The target is a helix-turn-helix protein from Burkholderiaceae, possibly one domain of a longer chain, and the binder is an antibody Fv.

Target sequence: MAQEKMLDAVLRQLAETRGTWPEISERSGVPYQTLTKIACRIHADPRVSTVQSLFDYFAGRPEHSSTTESSHASH

Starting binder: VH: EVQLLESGGGLVQPGGSLRLSCAASGFTFSKNLMSWVRQAPGKGLELVSDIEDKITGYATYYSDSVKDRFTISRDDSKNTLYLQMNSLRAEDTAVYYCTVSERYILIYWGQGTLVTVSS VL: DIQLTQSPSSLSASVGDRVTITCRASQSVSDDDDKFLHWYQQKPGKAPKLLIYRASNLQSGVPSRFSGSGSGTDFTLTISSLQPEDFATYYCQHDFNGIMTFGGGTKVEIK

Backbone model:
Amino acid sequence: MAQEKMLDAVLRQLAETRGTWPEISERSGVPYQTLTKIACRIHADPRVSTVQSLFDYFAGRPEHSSTTESSHASH
Amino acid sequence: EVQLLESGGGLVQPGGSLRLSCAASGFTFSKNLMSWVRQAPGKGLELVSDIEDKITGYATYYSDSVKDRFTISRDDSKNTLYLQMNSLRAEDTAVYYCTVSERYILIYWGQGTLVTVSS
Amino acid sequence: DIQLTQSPSSLSASVGDRVTITCRASQSVSDDDDKFLHWYQQKPGKAPKLLIYRASNLQSGVPSRFSGSGSGTDFTLTISSLQPEDFATYYCQHDFNGIMTFGGGTKVEIK
């Protein structure tokens, strides 16, 4: 149940960030082919640790460290 | 048998609007990424826009050439894909194809609908 | 932004000829064994149809005279013995970054 909600969030965020998947793979530590198989639903039941790594990346993305340079939504 | 039937093309003046529709059947529409691909006369293929399924919150993508002018949408209850095209320009003249993707591979294509943007 | 360049842009060939078409990506569109490159065939006045997916896998119903190969930035579509129905335009497409991008096409004409 917690993994299903977490997986749905990851799937949504991967779909919203197409074009940047190589960077996401590098920064999250998730191998690229694993990321693409999750995004394309080839892995119907991905490992919790892999899903957690992507989830944590999206929750704490380096560009969201707004104390350093963020001006995206915050102004 | 998979069928994709585009409609709504025609002649329109620059600055005008058109709404394209694609009626789909023969597959589980709600589980597939749907796309519009266009081809200007005598030219190559260009992705216009795509829209993901419900799990992704219907996440969308737009090419830079149409961003902020075109809006893709879908109605899973009617198995229909839409493209609202506003502020049309001469370079938007093309045949517009409705397509179905599996894993970002375009496996089914409609026959296309012609949009001509001319004074 | 990963662009695809096809060569040649056009060619003339005879029935029975071996035809080779290339697709070059501005950066790699493969990762280990995964090849994010696909080929489509489009006949005049018709919609494109999928020919080869993941560089080398023939789509159902595609004749075995078609083959694909390559990895990284360089991919090839080969028709081992050209048939009359093979005169068409061929497009490559990648989805490596989750965005579907097409090559400019290669037109195969009768000599």

The site spans helical target residues between D8 and C40, along with loop residues R18, G19, R41 and I42. Numbering is sequential along each chain, not by an antibody scheme. Every structure and binding change here is a computer prediction, not a measurement. Each round is compared with the reference, the best design so far.

Round 1. Heavy-chain E52 rests against target A15 and forms a salt bridge with target R18. What does E52Y do?

Result: Computed binding goes up, and E52Y enters the reference. The tyrosine only grazes target A15, A39, C40 and R41, while heavy-chain T56 gains contact with target R12. A neutral ring may suit this partly nonpolar patch, with heavy-chain D50 still there to pair with the arginine.

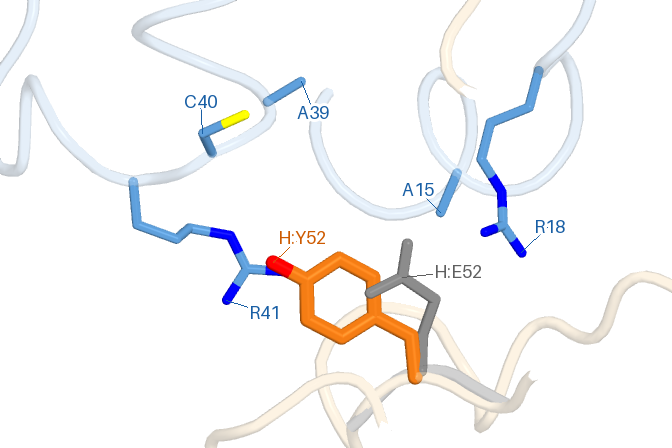
Heavy-chain E52Y near target A15, R18, A39, C40 and R41, with the old side chain gray, the new one orange and target residues blue. These views use one predicted model apiece and draw its polar contacts as dashes; only those that persist from model to model count as bonds in the text.

Round 2. Heavy-chain L33 brushes target R18, light-chain N97 makes a backbone-to-backbone hydrogen bond with target G19, and light-chain I99 lies against both target residues. What follows from heavy-chain L33F with light-chain N97F/I99N?

Result: Computed binding goes down sharply, and no reliable pose emerges. The new rings may crowd the target loop, but no substitution can be singled out.

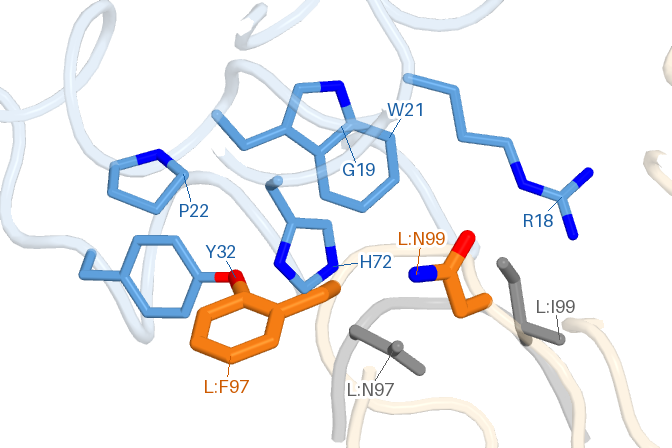
Light-chain N97F/I99N near target R18, G19, W21, P22 and Y32.

Round 3. Heavy-chain D53 forms a salt bridge with target R41, heavy-chain R103 contacts target C40 and I42, and light-chain F36 contacts target Y32 and T36. How does heavy-chain D53G/R103N with light-chain F36W fare?

Result: A large drop in computed binding leaves the binder's placement uncertain. Losing the salt bridge is one plausible cause among these changes.

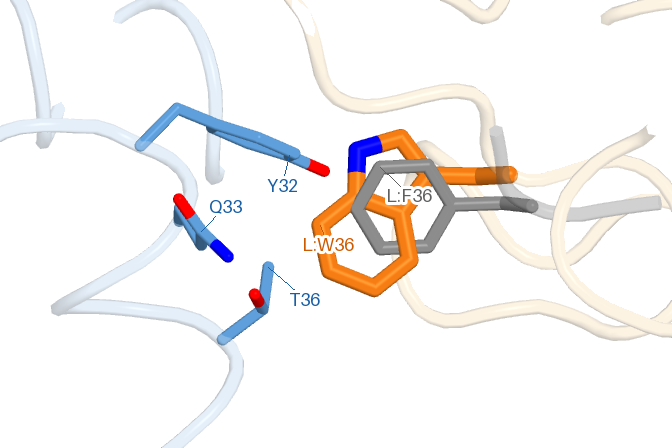
Light-chain F36W beside target Y32, Q33 and T36.

Round 4. Light-chain G98 lightly touches target R18 and W21. What happens with G98E?

Result: Computed binding goes far down, with no trustworthy pose. Glycine may be needed for its small size or for the backbone shapes it allows in CDR-L3.

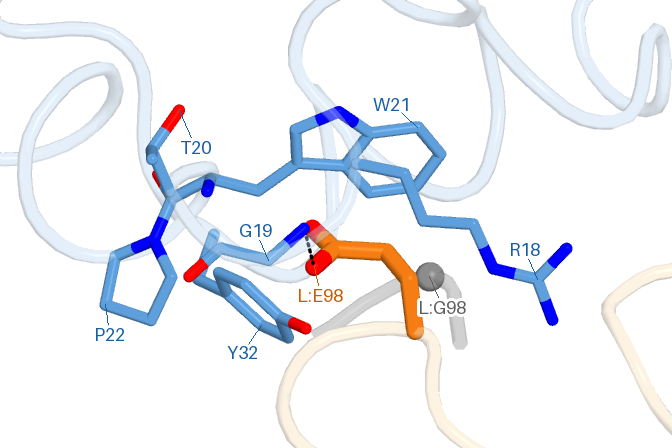
Light-chain G98E near target R18, G19, W21 and Y32.

Round 5. Heavy-chain Y104 lies against target R18, W21 and C40. How does Y104M compare?

Result: Computed binding goes down. Methionine keeps only a faint contact with target C40, suggesting that a flexible chain cannot cover the arginine and tryptophan as a broad ring does.

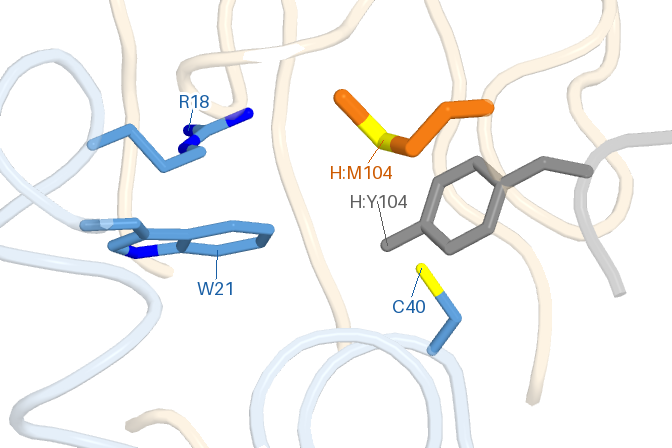
Heavy-chain Y104M with target R18, W21 and C40.

Round 6. Light-chain I99 sits against target R18 and G19. What is the effect of I99Y?

Result: Down goes computed binding, by a wide margin. Tyrosine touches the same residues, and the light-chain N97 backbone gains a hydrogen bond to target Y32, so the contacts do not explain the loss.

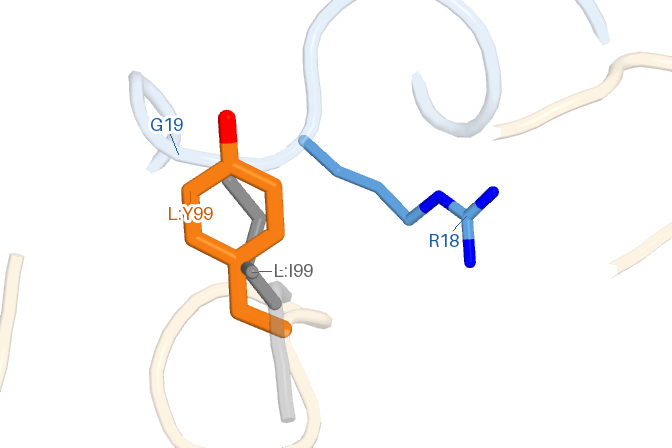
Light-chain I99Y beside target R18 and G19.

Round 7. Heavy-chain L33 skims target R18, heavy-chain Y52 skims target A15, A39, C40 and R41, and light-chain F36 contacts target Y32 and T36. What comes of heavy-chain L33N/Y52F with light-chain F36Y?

Result: Together they send computed binding down. Heavy-chain N33 has no stable contact, heavy-chain F52 meets target A15 and R18, and light-chain Y36 hydrogen-bonds to target T36. Light-chain D33 gains a salt bridge with target K37, but heavy-chain T56 and Y104 lose target R12 and R18, respectively. Those losses may outweigh the gains.

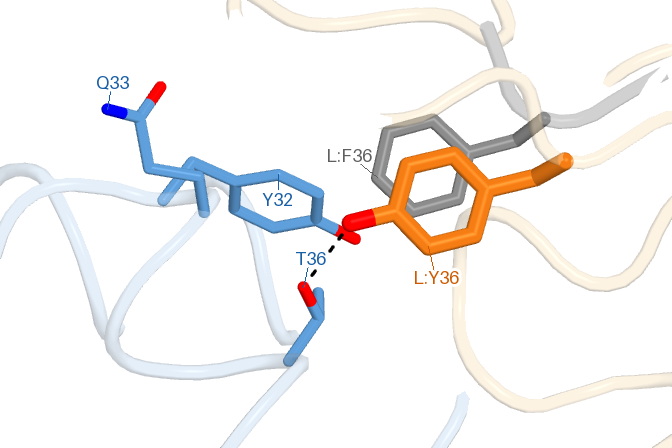
Light-chain F36Y near target Y32, Q33 and T36.

Round 8. Heavy-chain D53 pairs with target R41, heavy-chain R103 touches target C40 and I42, and light-chain N97 bonds to the target G19 backbone. What about heavy-chain D53W/R103I with light-chain N97M?

Result: Computed binding goes steeply down, and the complex cannot be modelled with confidence. As in round 3, the aspartate is removed, though not in isolation.

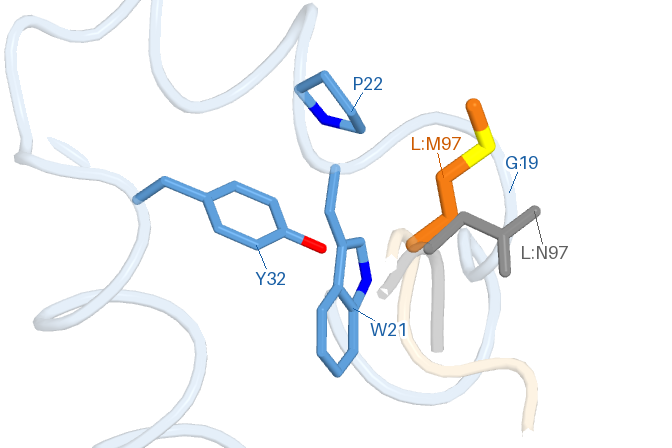
Light-chain N97M near target G19, W21, P22 and Y32.

Round 9. Heavy-chain D53 makes the salt bridge to target R41. What does D53S do alone?

Result: Computed binding again goes far down, without a dependable pose. Serine is polar but uncharged, so the charge pair probably anchors the binder. Its removal could be enough to account for rounds 3 and 8.

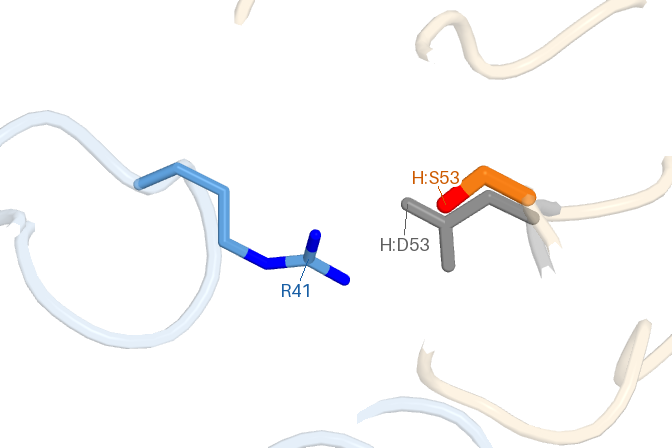
Heavy-chain D53S, overlaid on the earlier design's pose, beside target R41.

Round 10. Heavy-chain T56 rests on target R12 and A15. How does T56S perform?

Result: The change brings computed binding down. Serine hydrogen-bonds to target R41 instead, and heavy-chain Y52 and A59 gain contact with target A15 and E16. However, light-chain F36 and F96 lose target Y32 and P22, respectively. Threonine's methyl group may help seat the binder against the helix.

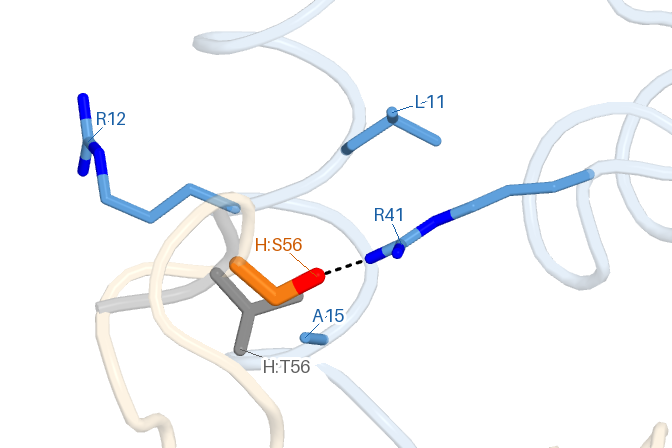
Heavy-chain T56S with target L11, R12, A15 and R41.

Round 11. Light-chain D32 just reaches target Q33. What is the outcome of D32S?

Result: Computed binding holds about level, and the reference stays. Serine makes the same glancing contact, so the charge here seems to matter little.

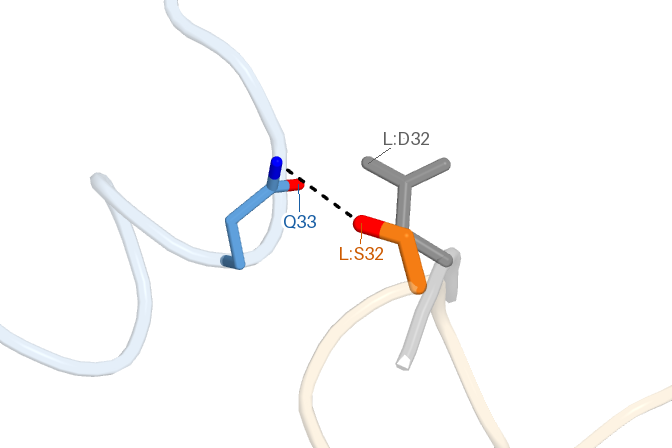
Light-chain D32S beside target Q33.

Round 12. Light-chain F36 lies against target Y32 and T36. What does F36Y do alone?

Result: Computed binding goes up, and F36Y is carried forward. Tyrosine stays against target T36 and adds a hydrogen bond to it, a likely benefit of the hydroxyl. Light-chain D31 and D33 gain contact with target Q33, and the latter forms a salt bridge with target K37. This points to the heavy-chain substitutions as the trouble in round 7.

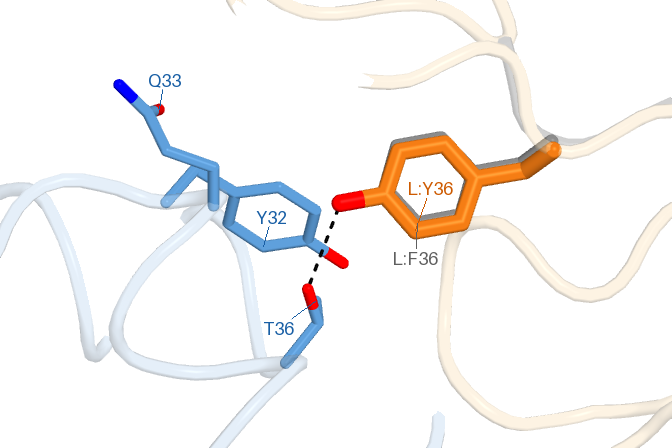
Light-chain F36Y with target Y32, Q33 and T36.

Round 13. Heavy-chain R103 contacts target C40 and I42, light-chain D32 grazes target Q33, and light-chain D34 forms a salt bridge with target K37. Where does heavy-chain R103Q with light-chain D32G/D34E lead?

Result: Up goes computed binding, and all three join the reference. Heavy-chain Q103 and light-chain G32 keep the old contacts. Light-chain E34 retains the salt bridge and also leans on target Q33 and K37, while light-chain D33 lets go of both. The light-chain D31 backbone gains a hydrogen bond to target Q33. Glutamate's longer reach may help, as may less positive charge near target R41, but the credit cannot be divided.

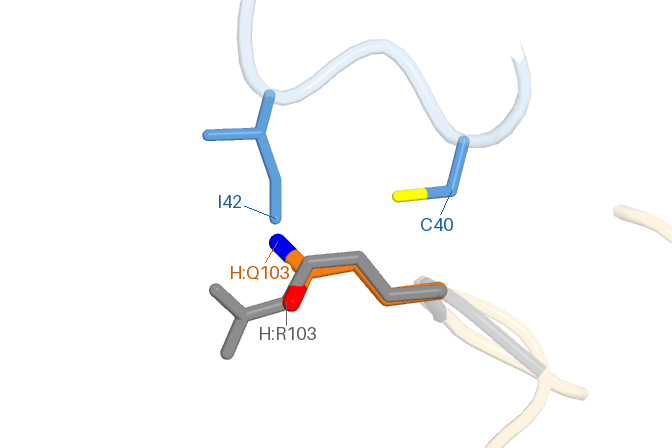
Heavy-chain R103Q beside target C40 and I42.

Round 14. Light-chain I99 still contacts target R18 and G19. What happens with I99F?

Result: Computed binding goes down heavily, although phenylalanine keeps those contacts. The backbone hydrogen bond to target Y32 shifts from light-chain F96 to N97, and light-chain E34 sits less closely against target K37. Taken with round 6, this suggests that a ring here disturbs the fit of CDR-L3.

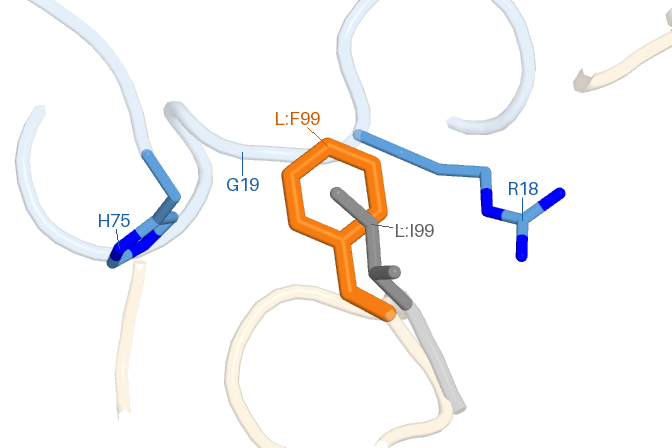
Light-chain I99F near target R18 and G19, with the old binder overlaid on the new pose.

Round 15. Heavy-chain Y52 brushes target A15, A39, C40 and R41, light-chain Y36 hydrogen-bonds to target T36, and light-chain G98 skims target R18 and W21. How does heavy-chain Y52R with light-chain Y36F/G98E turn out?

Result: Computed binding goes a long way down, and no credible pose is found. G98E did as much alone in round 4, so the other substitutions cannot be judged here.

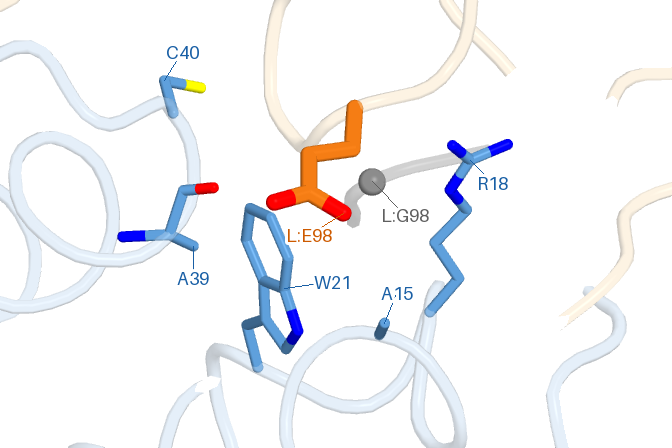
Light-chain G98E near target A15, R18, W21, A39 and C40.

The best design overall comes from round 13 and carries heavy-chain E52Y/R103Q and light-chain D32G/D34E/F36Y. Its predicted binding is far better than the starting design's, and its interface is modelled with confidence.

Final binder: VH: EVQLLESGGGLVQPGGSLRLSCAASGFTFSKNLMSWVRQAPGKGLELVSDIYDKITGYATYYSDSVKDRFTISRDDSKNTLYLQMNSLRAEDTAVYYCTVSEQYILIYWGQGTLVTVSS VL: DIQLTQSPSSLSASVGDRVTITCRASQSVSDGDEKYLHWYQQKPGKAPKLLIYRASNLQSGVPSRFSGSGSGTDFTLTISSLQPEDFATYYCQHDFNGIMTFGGGTKVEIK

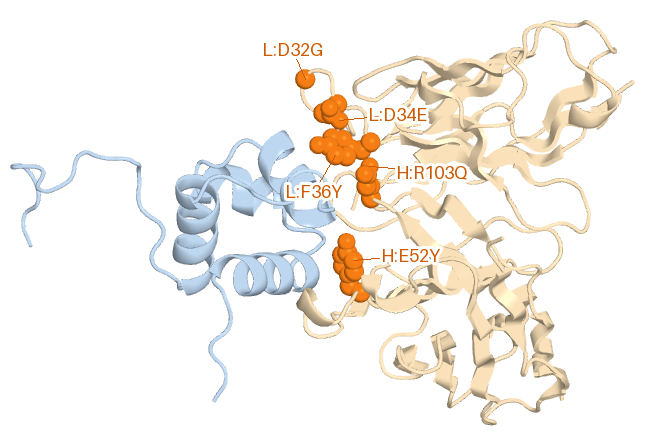
The final complex, with the target pale blue, the binder pale orange and side chains that differ from the start as orange spheres.

The predictions favor acidic side chains facing the target's positive charges: heavy-chain D53 for R41 most clearly, with heavy-chain D50 for R18 and light-chain E34 for K37. They favor tyrosine at heavy-chain 52, at heavy-chain 104 against target R18, W21 and C40, and at light-chain 36, where it bonds to target T36. Heavy-chain T56, flanked by I55 and A59, covers the target helix from D8 to A15, and glutamine serves at heavy-chain 103 beside target C40 and I42. Light-chain D31 and F96 hold target Y32 and Q33, while light-chain N97, G98 and I99 fit around target R18 and G19. Light-chain 32 appears tolerant.

The predictions argue against removing the charge at heavy-chain 53, trimming heavy-chain T56 to serine, swapping heavy-chain Y104 for methionine, or placing glutamate at light-chain 98 or an aromatic ring at light-chain 99.